Scientist: The starting design is a nanobody against an acylphosphatase from Planctomycetia, both numbered sequentially along the chain.

Target: MERLFIRYTGRVQGVGFRVTVADLAADFEVVGRVCNVDDRSVQLEVEGEDEELLRFREAIAHRLHRHIVTAEENWSAIGQASWSDFAVAQDKRL

Starting nanobody: QVQLVESGGGLVQAGGSLRLSCAASESISSFIFMGWFRQAPGPEREFVATISLYDGITYYRNSVKGRFTISRDNAKNTVYLQMNNMKPEDTAVYYCAALLLPSGSYSSSKFYWGQGTQVTVSS

Computed backbone of the complex, before any changes:
Amino acid sequence: MERLFIRYTGRVQGVGFRVTVADLAADFEVVGRVCNVDDRSVQLEVEGEDEELLRFREAIAHRLHRHIVTAEENWSAIGQASWSDFAVAQDKRL
Amino acid sequence: QVQLVESGGGLVQAGGSLRLSCAASESISSFIFMGWFRQAPGPEREFVATISLYDGITYYRNSVKGRFTISRDNAKNTVYLQMNNMKPEDTAVYYCAALLLPSGSYSSSKFYWGQGTQVTVSS
Repeated sequence: MERLFIRYTGRVQGVGFRVTVADLAADFEVVGRVCNVDDRSVQLEVEGEDEELLRFREAIAHRLHRHIVTAEENWSAIGQASWSDFAVAQDKRL
Repeated sequence: QVQLVESGGGLVQAGGSLRLSCAASESISSFIFMGWFRQAPGPEREFVATISLYDGITYYRNSVKGRFTISRDNAKNTVYLQMNNMKPEDTAVYYCAALLLPSGSYSSSKFYWGQGTQVTVSS
């Protein structure tokens, strides 16, 4: 099981980005959280198997590419999931 | 059926370089992405690098950022992994992978895997 962390920059706040990501997540076997960050970015933390995470990332990219300028990601192995579902989370302060 | 054939693996000394190639049996412009994974004895298979073929954006595992570069040549239906400043921990079987959308949504897209190529980094 892997964790994928992505920070999206661009026109990503106030455009339905988080809700679109959460709606997409329903079609995948993933759990996690997506939130606005006070530096105007969107943060995604998503967990699942490596193939499913890549399918989800590519679905996001396809749907939202006109809004995304950069997508910086980090991968890590995990022993157990941090969440039981996928949801929009509270805004994050850096 | 998509076939992926890796080449370019072998033995290299620490600090050295190798370039892997992955040739696809059909046009790579029809794929969502291509990329590289690796499997060492013991650890789970891990993502190394991908290139999204729709927009050309590249993604790397943190442990290889700045050392490895993924690239493509659409005319040759080939994706490359340039591996520089190699370390013993890079020793693994490297697998080429492709993601296709044969029909339906992204949640039903399919992975295709090569047979793998051995990379060994000696100290």

How does it sit?

Colleague: All structures and outcomes here come from computation, not measurement. The binder's CDRs and framework cover a target helix carrying E51, L54, R55, R57 and E58. Binder R45 forms salt bridges with target D50 and E51, while binder F47 and N62 reach a neighbouring strand at W75 and N74.

Scientist: The first trial is S52->Y + Y59->D. In CDR2, S52 hydrogen-bonds to target E58, and Y59 lies against target R57 and E73. Is binding impaired?

Colleague: Yes, severely, in the prediction. No reliable pose emerges. Tyrosine may crowd the helix, or aspartate may repel target E73.

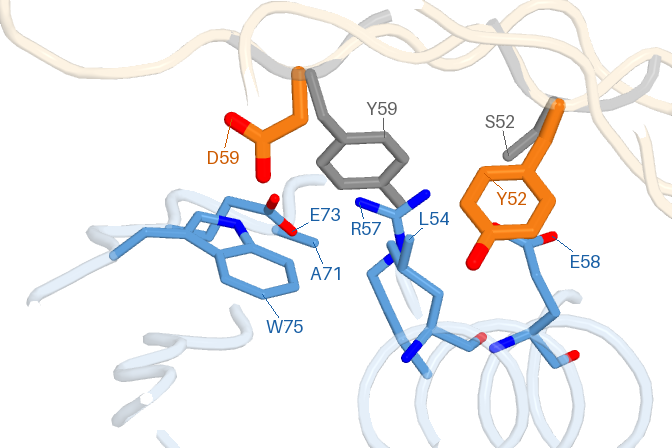
S52->Y + Y59->D laid onto the parent's pose near target R57, E58 and E73, with old side chains gray, new ones orange and target residues blue. Dashes in these pictures mark polar contacts in a single prediction; the text goes by what most predictions agree on, which may be fewer bonds.

Scientist: Take S52->D + Y54->I + S109->G. Besides that serine bond to E58, Y54 touches target H62 and H65, and the backbone of S109 in CDR3 bonds to target R55. How does this variant compare?

Colleague: It is predicted to bind much more tightly, and becomes the parent sequence. G109 keeps the backbone bond, but I54 has no stable partner and D52 sits near the like-charged target E58. These contacts don't explain the gain.

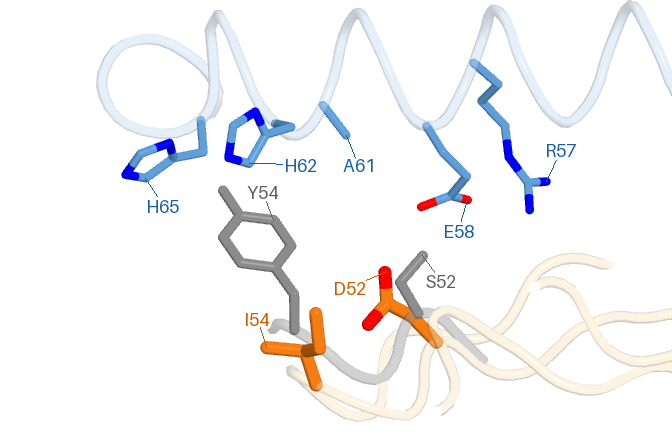
Y54->I + S52->D near target R57, E58, H62 and H65.

Scientist: I32 in CDR1 touches target E58, and S107 in CDR3 meets target D27 and F28. Does I32->F + S107->W leave affinity intact?

Colleague: No, predicted affinity drops sharply, with no dependable pose. Either ring may be too bulky for its site.

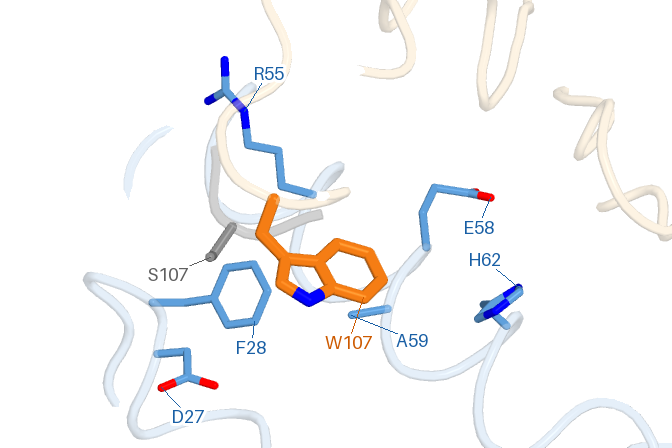
S107->W near target D27, F28 and R55.

Scientist: F33 in CDR1 rests on target L54 and E58, and Y59 still meets target R57 and E73. Would F33->L + Y59->A impair recognition?

Colleague: No, predicted recognition improves greatly, making this the parent sequence. L33 keeps both contacts, while binder A59 only grazes its partners. Leucine may fit the helix better, though neither change is isolated.

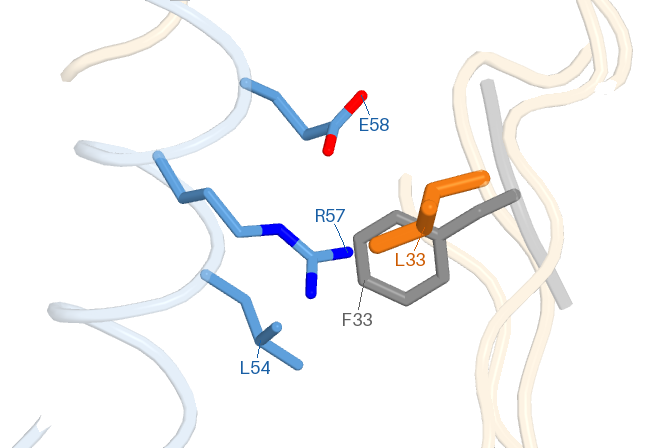
F33->L near target L54, R57 and E58.

Scientist: T50 in CDR2 touches target L54 and hydrogen-bonds to target R57, and D52 neighbours target E58. What does T50->I + D52->L do?

Colleague: Predicted recognition looks essentially the same, so the parent sequence stays. I50 keeps the L54 contact without the hydrogen bond, and L52 skims target R57 and E58. Removing a like charge may offset the lost bond.

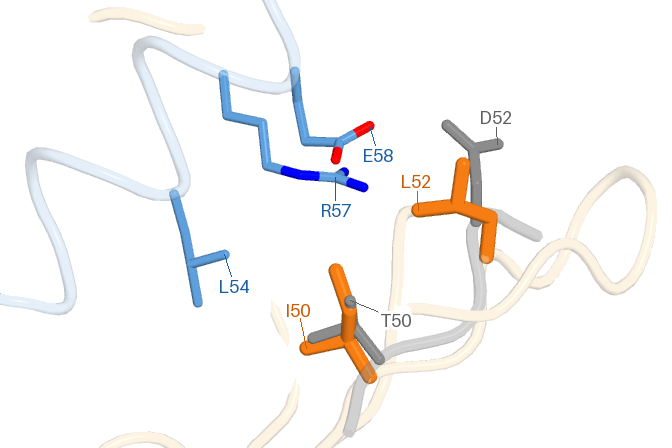
T50->I + D52->L near target L54, R57 and E58.

Scientist: Y106 in CDR3 nestles among target F28, E58, A59 and H62, while T50 holds target L54 and R57. Is binding impaired by T50->N + Y106->F?

Colleague: Yes, the predicted loss is large. F106 keeps all four partners, and N50 bonds to R57 but leaves L54. That seems too little to explain it.

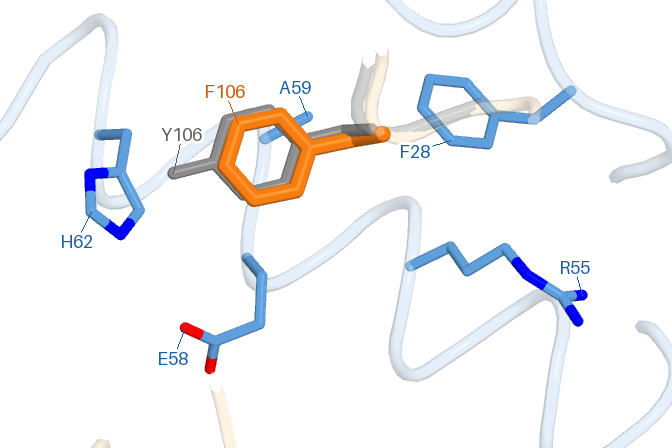
Y106->F near target F28, E58, A59 and H62.

Scientist: In CDR3, L99 brushes target R55 and E58, and F111 covers target E51, L54 and R55. How does L99->D + F111->Y bind?

Colleague: Far more weakly than the parent sequence, by prediction, and its placement is uncertain. An added charge or hydroxyl may be costly to bury beside the target's glutamates.

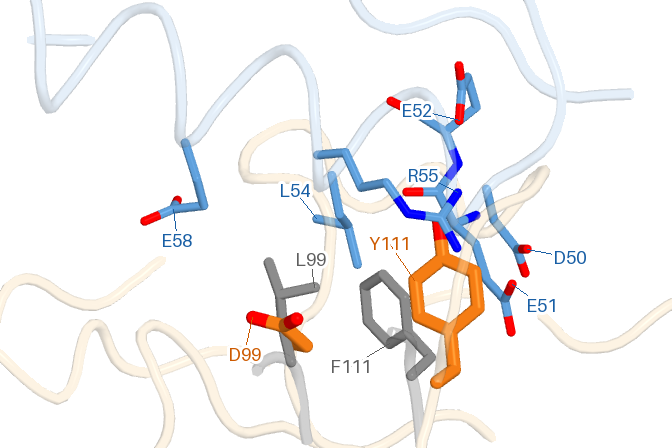
L99->D + F111->Y laid onto the parent's pose near target E51, L54, R55 and E58.

Scientist: D52 is near target E58, Y106 fills its site by target F28, and G109 bonds to target R55. Does D52->R + Y106->D + G109->D preserve affinity?

Colleague: No, predicted affinity drops. R52 forms a salt bridge with target E58 but approaches the positive R57, and D109 keeps the backbone bond. D106 has no lasting contact, and binder S107 leaves target D27 and F28, so lost CDR3 packing is a plausible cause.

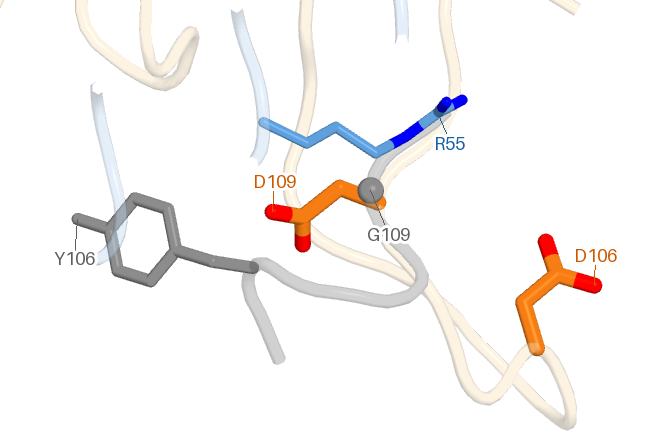
Y106->D + G109->D near target R55, with the old binder laid onto the new pose.

Scientist: D52->G + F111->L replaces the acid beside target E58 and the ring over target E51, L54 and R55. Would recognition suffer?

Colleague: Yes, heavily, in the prediction. G52 has no regular partner and L111 reaches only E51. Leucine probably cannot span the surface the ring covered.

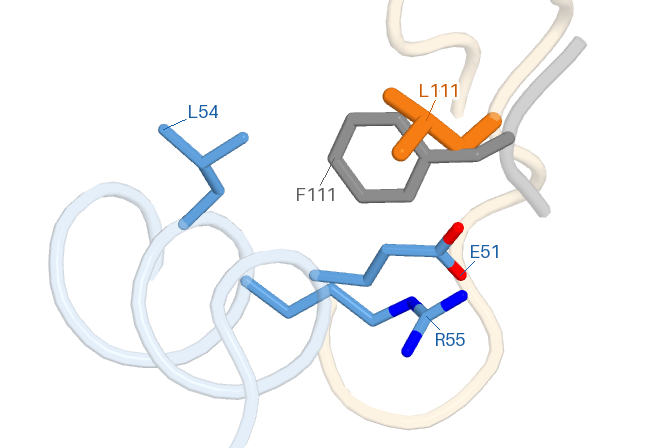
F111->L near target E51, L54 and R55.

Scientist: What is the effect of D52->P + Y106->F, at the acid near target E58 and the tyrosine between target F28 and H62?

Colleague: Predicted recognition is about the same, and neither change is kept. P52 grazes target R57 and E58, and binder T50 loses its hydrogen bond. F106 retains every partner, suggesting the hydroxyl is dispensable.

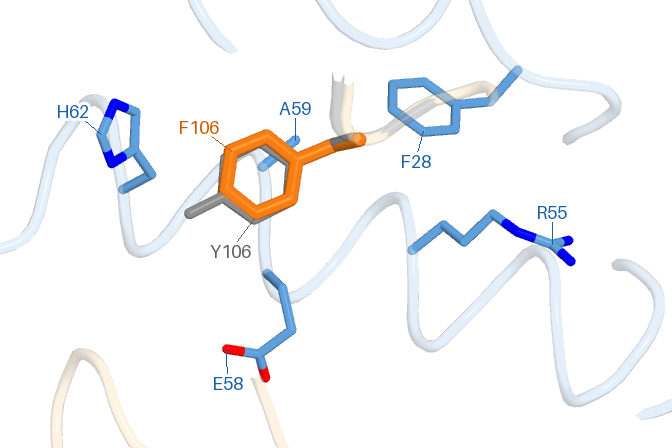
Y106->F near target F28, E58, A59 and H62.

Scientist: T50->S + Y106->F alters that same tyrosine and the threonine on target L54 and R57. Is binding impaired?

Colleague: No, predicted binding is preserved, and the parent sequence stays. F106 holds its contacts, and S50 bonds to R57 but leaves L54, just as N50 did. Those two variants differ only at binder position 50, so asparagine caused that earlier loss, perhaps through its shape.

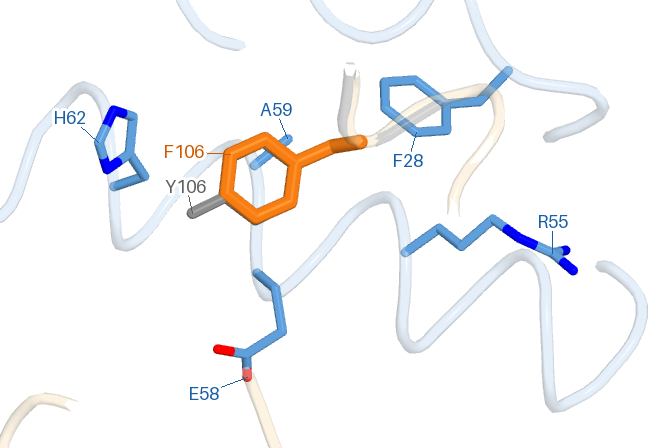
Y106->F near target F28, R55, E58 and H62.

Scientist: L33 lies on target L54 and E58, and S107 on target D27 and F28. How does L33->M + S107->P compare?

Colleague: It is predicted to bind much more weakly, without a trustworthy pose. Proline may distort CDR3, or methionine may fit the helix poorly.

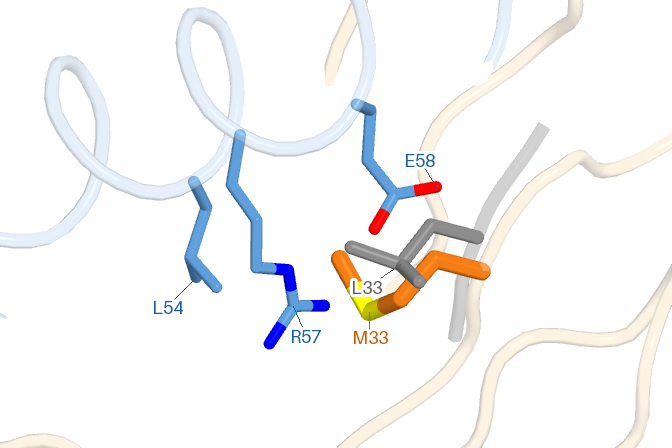
L33->M near target L54, R57 and E58.

Scientist: L33->N + S107->D + F111->Y alters those two sites plus the ring on target E51, L54 and R55. Is affinity intact?

Colleague: No, predicted affinity falls steeply and the pose is unresolved. Both residues on target L54 become more polar, and an acid replaces the serine beside target D27. Any of these could hurt.

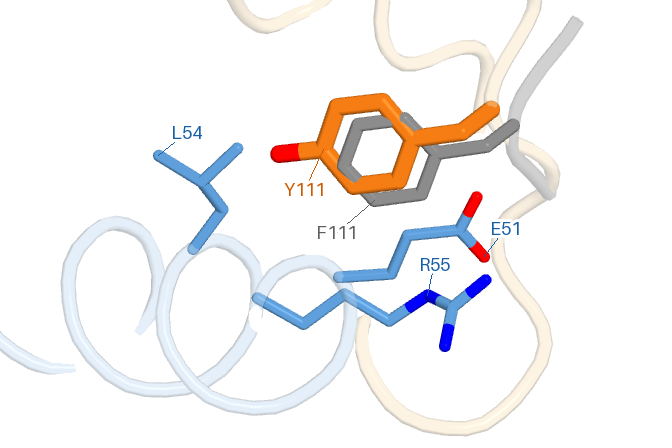
F111->Y near target E51, L54 and R55.

Scientist: D52 neighbours target E58, L99 skims target R55 and E58, and F111 spans the helix. Would D52->K + L99->H + F111->L impair recognition?

Colleague: Yes, greatly, with no credible pose predicted. L111 appears in another large loss, which points toward the missing ring without clearing the other changes.

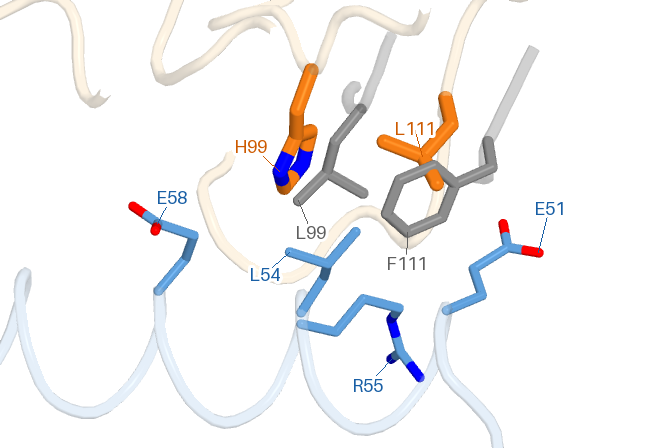
F111->L + L99->H near target E51, L54, R55 and E58.

Scientist: How does T50->L + D52->E affect recognition, given that T50 holds target L54 and R57 and D52 sits by target E58?

Colleague: It looks essentially unchanged in the prediction, so the parent sequence stands. L50 leans on target R57, and E52 forms a salt bridge with it while remaining near E58. Attraction and repulsion may cancel.

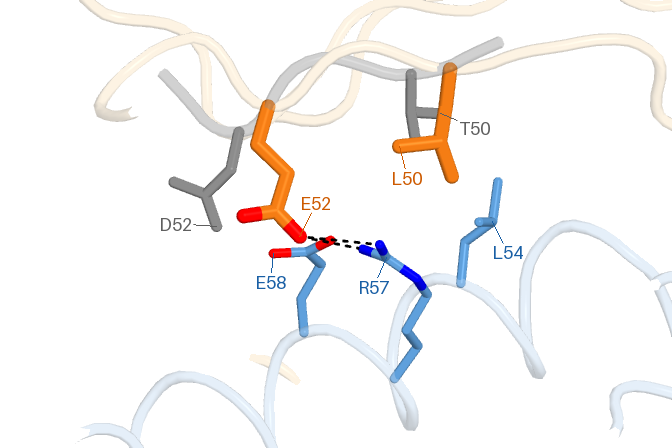
T50->L + D52->E near target L54, R57 and E58.

Scientist: Binder A59 hardly reaches target R57 and E73, and D52 still faces target E58. Is binding impaired by D52->V + A59->F?

Colleague: Not at all; predicted binding is enhanced, and this becomes the parent sequence. V52 lightly contacts target R57 and E58, while F59 lies across target R57, A71 and E73. Binder N62 regains its hydrogen bond to target N74, though L33 leaves target L54. The ring probably fills space between helix and strand, and losing the acid may help.

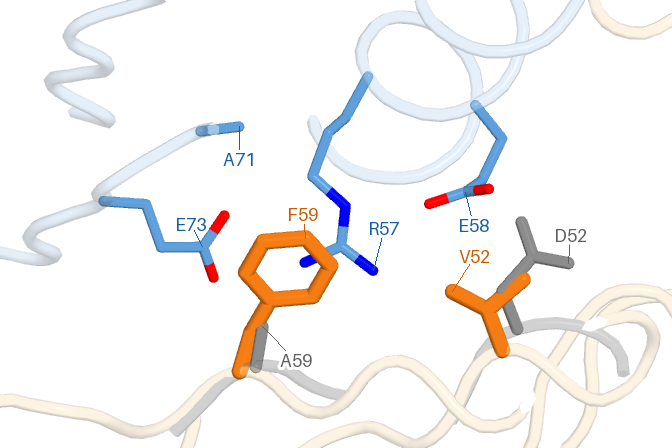
D52->V + A59->F near target R57, E58, A71 and E73.

Scientist: S107 touches target D27 and F28, and F111 covers target E51, L54 and R55. How does S107->G + F111->V bind?

Colleague: Much more weakly, by prediction, with no settled pose. Valine probably leaves the helix uncovered, and glycine may loosen the loop.

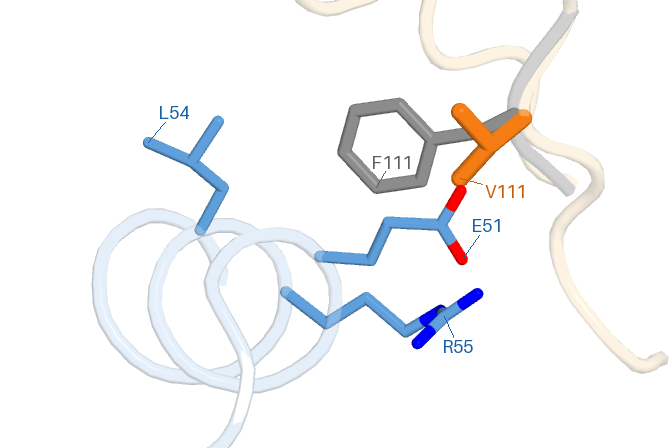
F111->V laid onto the parent's pose near target E51, L54 and R55.

Scientist: T50 meets target L54 and R57, and F59 meets target R57, A71 and E73. Does T50->I + F59->L leave affinity intact?

Colleague: Yes, predicted affinity holds, and the parent sequence stays. I50 touches target L54, and L59 reaches target R57, E73 and W75. Nonpolar bulk seems sufficient there, even without a ring.

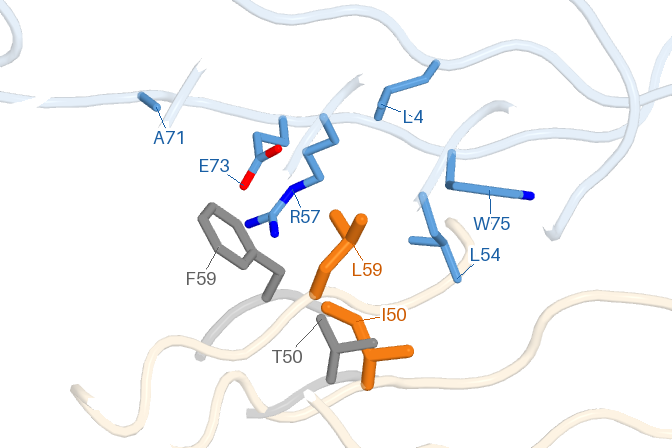
T50->I + F59->L near target L54, R57, E73 and W75.

Scientist: L33 touches target E58, F59 spans target R57, A71 and E73, and Y106 sits between target F28 and H62. Would L33->F + F59->A + Y106->F impair recognition?

Colleague: Yes, predicted recognition suffers. F33 adds target L54, but binder A59 retains only E73, and F106 loses F28. Since F106 was tolerated before, the changes at 33 and 59 are likelier causes.

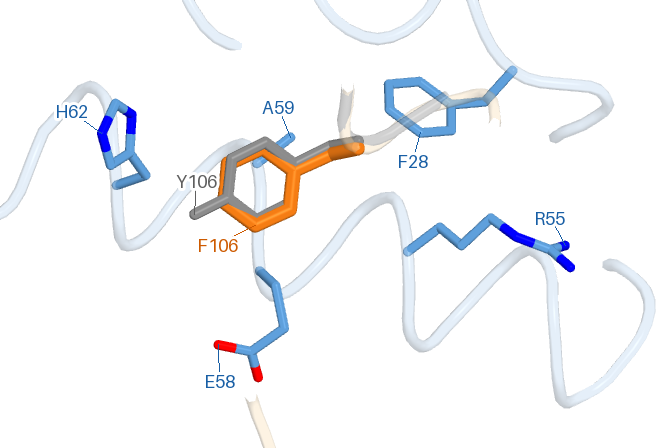
Y106->F near target F28, E58, A59 and H62.

Scientist: Which design is best overall?

Colleague: The one carrying F33->L + S52->V + Y54->I + Y59->F + S109->G. It is predicted to bind far better than the start, with a confidently modelled interface.

Final sequence: QVQLVESGGGLVQAGGSLRLSCAASESISSFILMGWFRQAPGPEREFVATIVLIDGITFYRNSVKGRFTISRDNAKNTVYLQMNNMKPEDTAVYYCAALLLPSGSYSSGKFYWGQGTQVTVSS

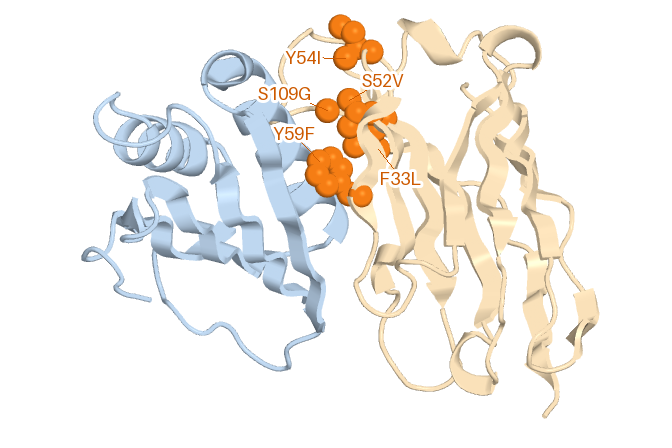
The final complex, with the target pale blue, the binder pale orange and side chains differing from the start as orange spheres.

Scientist: So what does this target want from a binder?

Colleague: The predictions favor nonpolar cover over its charged helix: binder F111 across target E51, L54 and R55, an aromatic ring at 106 by target F28 and H62, and probably leucine at 33 and phenylalanine or leucine at 59. Polar anchors remain, with binder R45, W113 and the backbone of 109 holding target D50, E51 and R55 respectively. Binder position 50 accepts threonine, serine, isoleucine or leucine, and 52 accepts several aliphatic or acidic residues, with no evident gain from adding a salt bridge.

The predictions argue against asparagine at 50, aspartate at 106, and replacing L99, S107 or F111. Most of those changes came with others, so the individual warnings are inferences.